Q: The target is a Bacteroides protein with an HNH endonuclease signature motif: MKVDIDIYTEVKDCTYKDELYSVRDNGAVFRHAKDGHKPRKLDEQWLFGTKNEKTGYMTIGGHRVHIIVATAFHGSHDSKRDIVDHIDTNRCNNRPENLRWLTRLENALNNPATRKKNRIPMWR

The starting nanobody, numbered sequentially, is: QVQLQESGGGLVQAGSSLRLACAATGSSDNLNVMGWYRQAPGKQRGMVAIITREGITLYADSVKGRFTISRDNAKNTVYLQMNSLKPEDTATYYCHAKQFVGTSYSAETEYYWGQGTQVTVSS

The predicted pose of the binder on its target:
Amino acid sequence: MKVDIDIYTEVKDCTYKDELYSVRDNGAVFRHAKDGHKPRKLDEQWLFGTKNEKTGYMTIGGHRVHIIVATAFHGSHDSKRDIVDHIDTNRCNNRPENLRWLTRLENALNNPATRKKNRIPMWR
Amino acid sequence: QVQLQESGGGLVQAGSSLRLACAATGSSDNLNVMGWYRQAPGKQRGMVAIITREGITLYADSVKGRFTISRDNAKNTVYLQMNSLKPEDTATYYCHAKQFVGTSYSAETEYYWGQGTQVTVSS
Repeated sequence: MKVDIDIYTEVKDCTYKDELYSVRDNGAVFRHAKDGHKPRKLDEQWLFGTKNEKTGYMTIGGHRVHIIVATAFHGSHDSKRDIVDHIDTNRCNNRPENLRWLTRLENALNNPATRKKNRIPMWR
Repeated sequence: QVQLQESGGGLVQAGSSLRLACAATGSSDNLNVMGWYRQAPGKQRGMVAIITREGITLYADSVKGRFTISRDNAKNTVYLQMNSLKPEDTATYYCHAKQFVGTSYSAETEYYWGQGTQVTVSS
């Protein structure tokens, strides 16, 4: 099902890497312009971002959208929990309820391939 | 529509303080972002500080630590406390507001600008 960018319930805001974003709970982001006459190409519009085909992550101006959404809705990470995980494993689903902060260890253990490997007995 | 009315500008000596205020009237119940931009002669209008309804702020590097933006949502008023003013802060200061409008037909952001208030900092 295609997500309608204009269907949302809640907007939150955050700063990330010296940018101000407004963020919809459907995963859309709005980067605020700093120049009063010439917004940048991606400024001042609601976007889901562009899919990076190599990684599968959505990006805006070189920054990963899921990090921006998690910062706005779940707060900034601490030094231990600096990985944003997609709970349903769909890297294009950046709704805040599908995102969580994890440690690097938690992220490695939660990978389906890693979990299968770690559960296989090493006997024989 | 929303109308923005600025106050608090003036002529001051370097090192002085000023406080700008900008009151929004009209259909101003849902101003998602308010803030201040400034323009000196021959320069682009640039962001000074912006603030969201929930209080998230962004400052230009040139004013960090000297200027503080704040907002009274009940009065739909944004303030800029400008301390340790420098001649380089001389500009026309414009109040700015953004309103996110969700309709099936539009790009959905309304933009408002005040007429500007002059701040002049002499050495």

A: All structures and binding effects here are computed, not measured.

Q: The first step makes V33N, K98W and E108N in the binder. V33 and K98 contact target H32, K98 also salt-bridges target E44, and E108 has no steady contact. Is this predicted to mature affinity?

A: No, predicted affinity erodes sharply, with no reliable pose. Tryptophan cannot keep the salt bridge, a plausible cause, though no mutation is isolated.

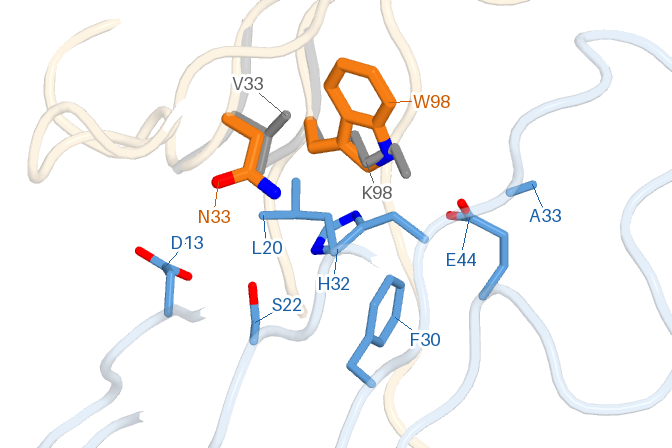
K98W and V33N overlaid on the starting pose near target H32 and E44, with old side chains gray, new ones orange and target residues blue. Only one of the repeated predictions is pictured each time, with dashes for its possible hydrogen bonds; the discussion ignores those that don't recur across predictions.

Q: Next come T57G, L58D and E108M. In CDR2, T57 grazes target T15 and L58 packs against target D18, E19 and L20. Which is modelled to bind more tightly, variant or baseline?

A: The baseline, by far; the variant finds no convincing pose. Aspartate beside two target acids probably causes repulsion.

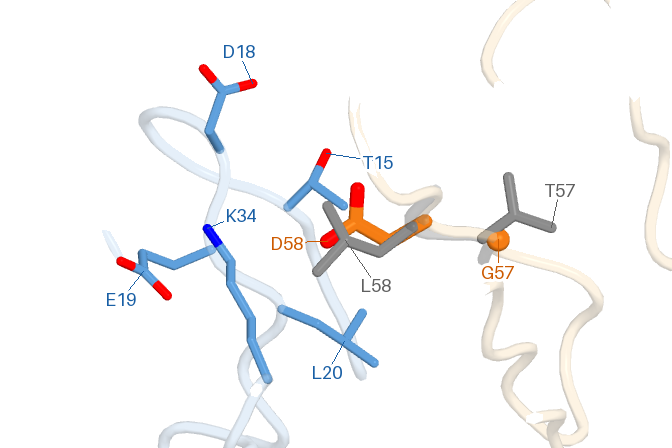
L58D and T57G overlaid on the starting pose near target T15, D18, E19 and L20.

Q: Do V33I and K98Y, again replacing the residues against target H32, improve predicted binding?

A: No, it becomes much worse, without a dependable pose. Losing the lysine's charge is again a suspect.

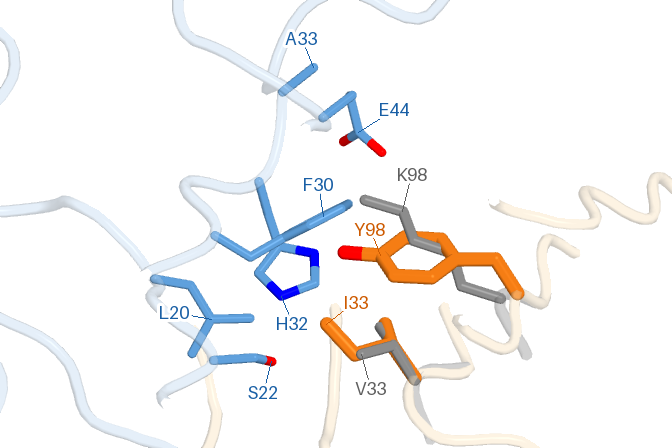
K98Y and V33I overlaid on the starting pose near target H32 and E44.

Q: Consider E54Q, V101A and A107Q. CDR2's E54 lies against target D13; the other two, in CDR3, lack steady contacts. Is predicted binding tighter or looser?

A: Tighter, and this becomes the baseline. Q54 hydrogen-bonds to D13's backbone, while A101 and Q107 brush target Y8 and D6, respectively. Removing the repulsion between two acids probably helps, though credit is shared.

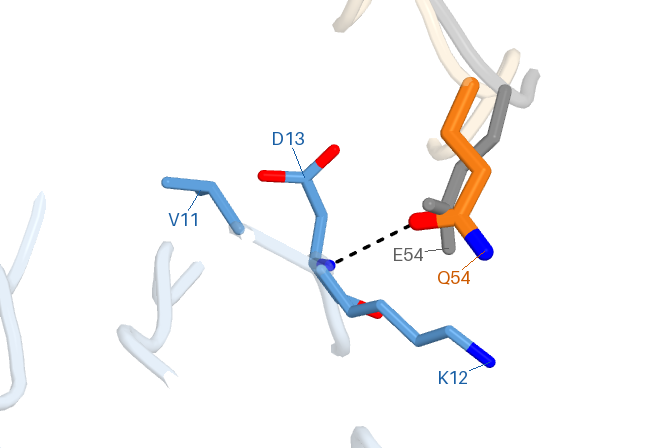
E54Q beside target V11, K12 and D13.

Q: Now take K98H, Q107R and Y111V in CDR3. K98 bonds to target H32 and E44, Y111 hydrogen-bonds to E44, and Q107 skims target D6. Is predicted binding lost?

A: Yes, it declines steeply, leaving no trustworthy pose. Histidine is short and mostly neutral, and valine has no hydroxyl, so E44 likely loses both partners.

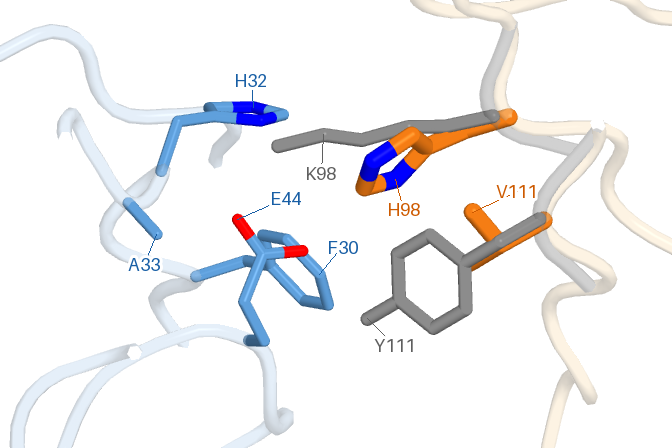
K98H and Y111V overlaid on the baseline pose near target H32 and E44.

Q: Would N30I with L58N be expected to mature affinity? CDR1's N30 has no steady contact; L58 now rests on target L20 and K34.

A: No, predicted affinity falls. I30 stays uninvolved, N58 keeps only L20, and binder V33 leaves target H32. Reduced packing may contribute.

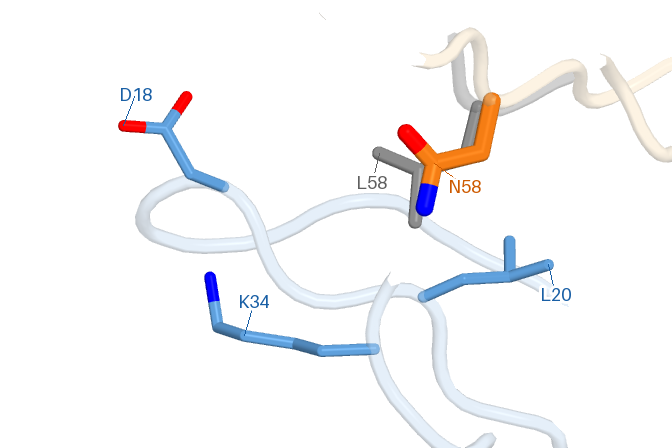
L58N beside target D18, L20 and K34.

Q: L58N returns with T52S and R53S, also in CDR2. T52 hydrogen-bonds to target D13 and packs on target L20; R53 makes no lasting contact. Which binds more tightly in the model, variant or baseline?

A: Neither; they look equivalent, and the baseline stays. S52 keeps the D13 bond but loses L20. N58 hydrogen-bonds to target D18, and binder Q54 and T57 gain bonds to target V11 and T15. These may offset lost packing, so N58's effect seems to depend on context.

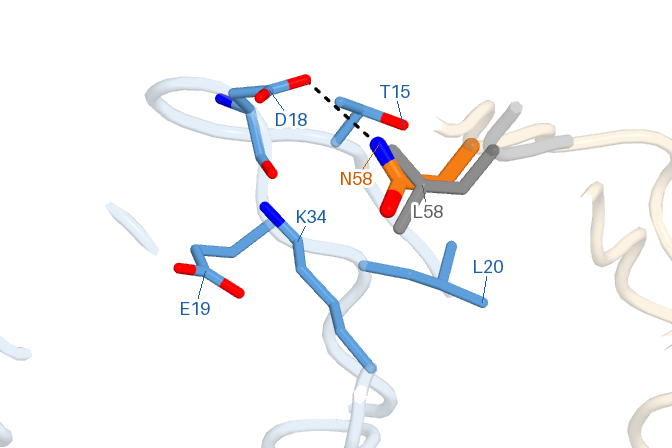
L58N beside target T15, D18, E19 and L20.

Q: Do T52Y and Y105H make the modelled binder stick better? T52 sits against target D13 and L20, while CDR3's Y105 has no steady partner.

A: No, predicted binding is far worse, with no credible pose. Tyrosine is probably too bulky where threonine and serine fit.

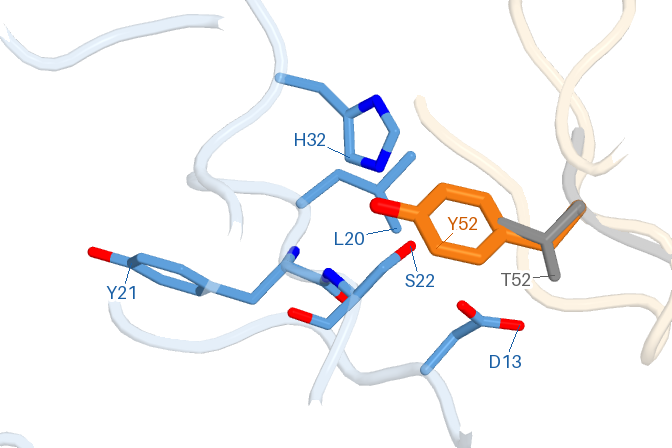
T52Y overlaid on the baseline pose near target D13 and L20.

Q: Next are F100Y, S106A and Y111F in CDR3. F100 nestles among target V11, S22, F30, H32 and W46, Y111 bonds to target E44, and S106 lacks steady contact. Is predicted binding tighter or looser?

A: Much looser, and the pose is uncertain. Adding a hydroxyl in the aromatic patch could hurt, as could removing the one bonded to E44.

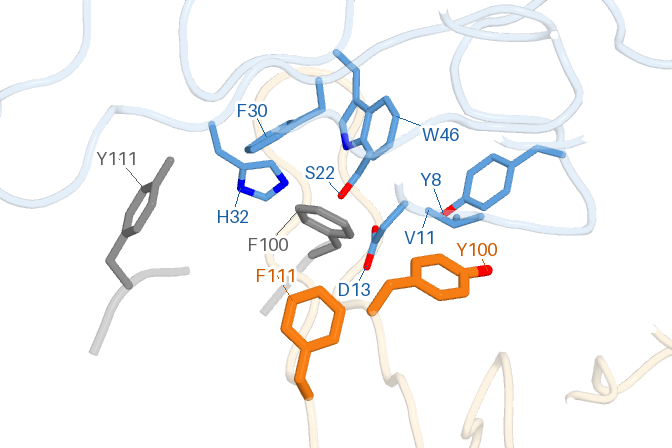
F100Y and Y111F with target S22, F30, H32 and W46.

Q: Is predicted binding lost with Q54H and A101R? Q54 bonds to target D13's backbone, and A101 just reaches target Y8.

A: No, it is preserved, and the baseline stands. H54 also hydrogen-bonds to D13, while R101 finds no steady partner. A neutral hydrogen-bond donor seems sufficient at 54.

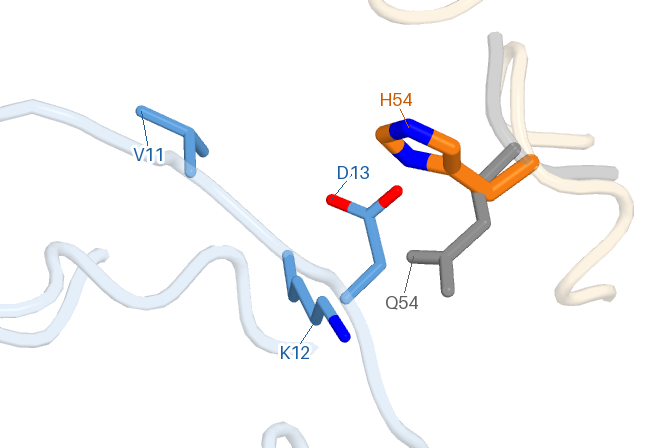
Q54H beside target V11, K12 and D13.

Q: Are I56V and E110L predicted to mature affinity? CDR2's I56 packs against target D13, C14 and L20; CDR3's E110 has no stable contact.

A: Yes, predicted affinity rises, and both carry forward. V56 keeps the same partners and L110 gains none, so their own contacts don't explain it. Elsewhere, binder Q54 and Q107 gain hydrogen bonds to target V11 and R24, perhaps through a subtle repositioning.

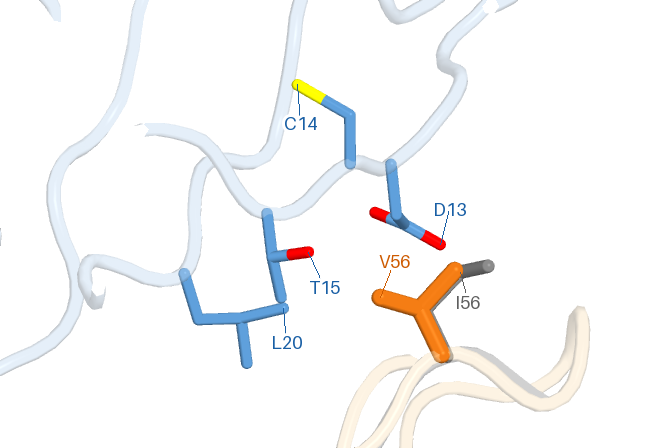
I56V beside target D13, C14 and L20.

Q: Take L58I and S104R. L58 leans on target L20 and K34, and CDR3's S104 grazes target D6. Which is predicted to bind more tightly, variant or baseline?

A: Neither, so the baseline remains. I58 packs against target D18, E19 and L20, and R104 against target I7. Isoleucine apparently serves much as leucine does.

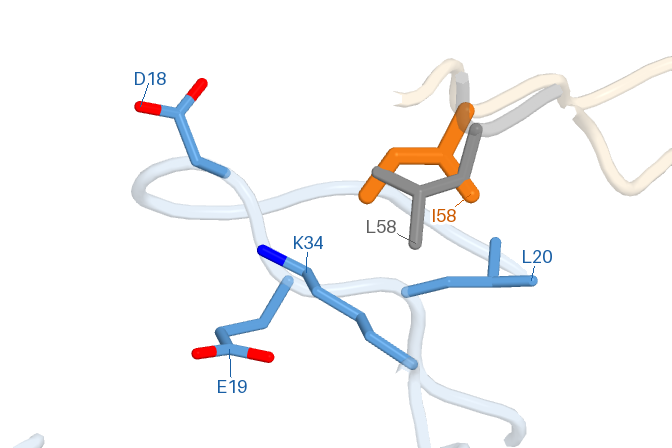
L58I beside target D18, E19, L20 and K34.

Q: Do F100S and T109N in CDR3 improve predicted binding? F100 packs against target S22, F30 and W46, and T109 lightly touches F30.

A: No, it worsens greatly. S100 holds no steady contact, and N109 only skims target F30 and E44. Leaving the aromatic patch uncovered is the likeliest cause.

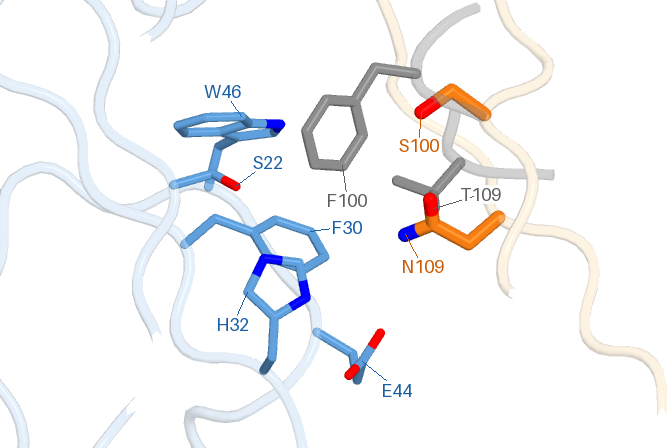
F100S and T109N with target S22, F30, E44 and W46.

Q: With T52N, S104V and Y111H, is predicted binding tighter or looser? T52 bonds to target D13, Y111 bonds to target E44, and S104 brushes target D6.

A: Far looser, with no settled pose. Both hydrogen bonds may depend on a reach and geometry that the replacements lack.

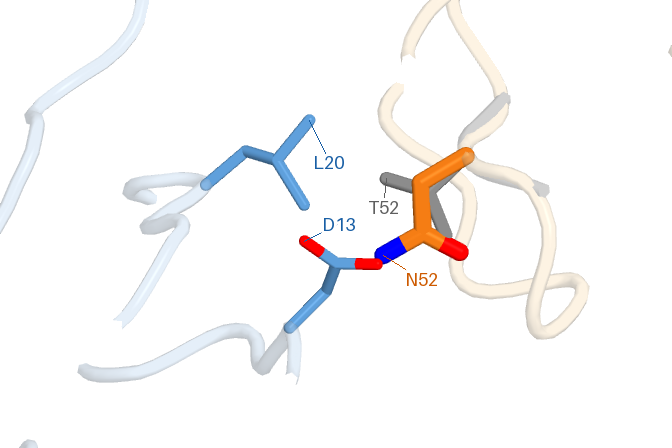
T52N overlaid on the baseline pose near target D13 and L20.

Q: Is predicted binding lost with I50L, R53S and Y105G? CDR2's I50 packs against target L20; R53 and Y105 make no steady contacts.

A: No, it improves, and this becomes the baseline. L50 still meets L20, S53 stays uninvolved, and G105 grazes target D6. These small contact changes leave the gain unexplained.

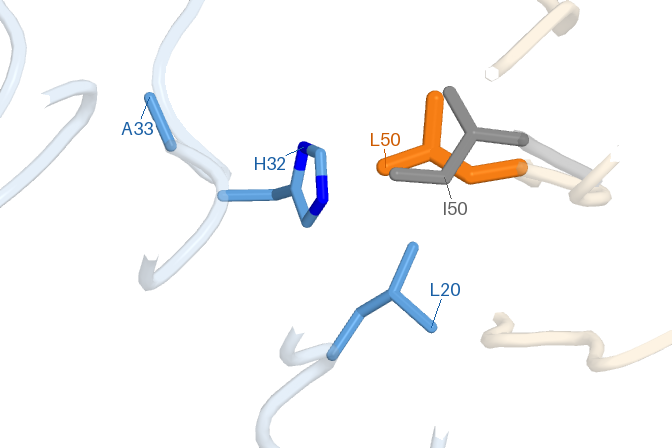
I50L beside target L20, H32 and A33.

Q: Which design is best overall?

A: That last one, predicted to bind far better than the start. It carries I50L, R53S, E54Q, I56V, V101A, Y105G, A107Q and E110L: QVQLQESGGGLVQAGSSLRLACAATGSSDNLNVMGWYRQAPGKQRGMVALITSQGVTLYADSVKGRFTISRDNAKNTVYLQMNSLKPEDTATYYCHAKQFAGTSGSQETLYYWGQGTQVTVSS

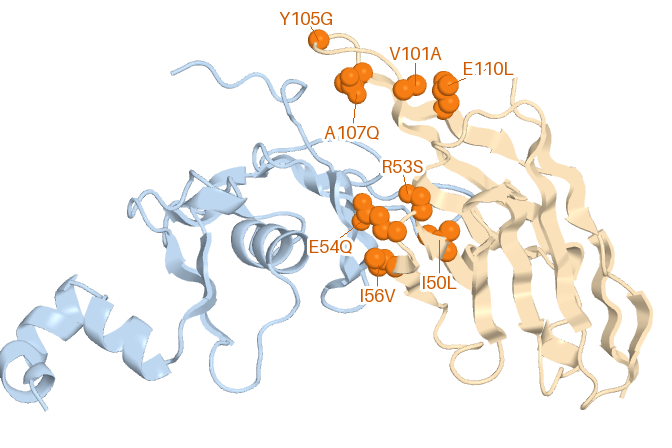
The final complex, with target pale blue, binder pale orange and side chains differing from the start as orange spheres.

Q: What does this target want from a binder?

A: In CDR3, the predictions favor phenylalanine at 100 against target F30 and W46, lysine at 98 for target H32 and E44, and tyrosine at 111 for E44. Every variant altering these fares much worse, though always alongside other mutations. Glutamine at 107 adds hydrogen bonds to target Y8 and R24.

In CDR2, they favor aliphatic side chains at 50, 56 and 58 around target L20, a small hydroxyl residue at 52, and a neutral donor at 54 for target D13.

Framework Y37, R45 and M47 bond to the target backbone along A33 to G36, and K64 pairs with target D18; none is mutated here. The predictions argue against bulk at 52 and acids at 54 or 58, which face the target's own acids.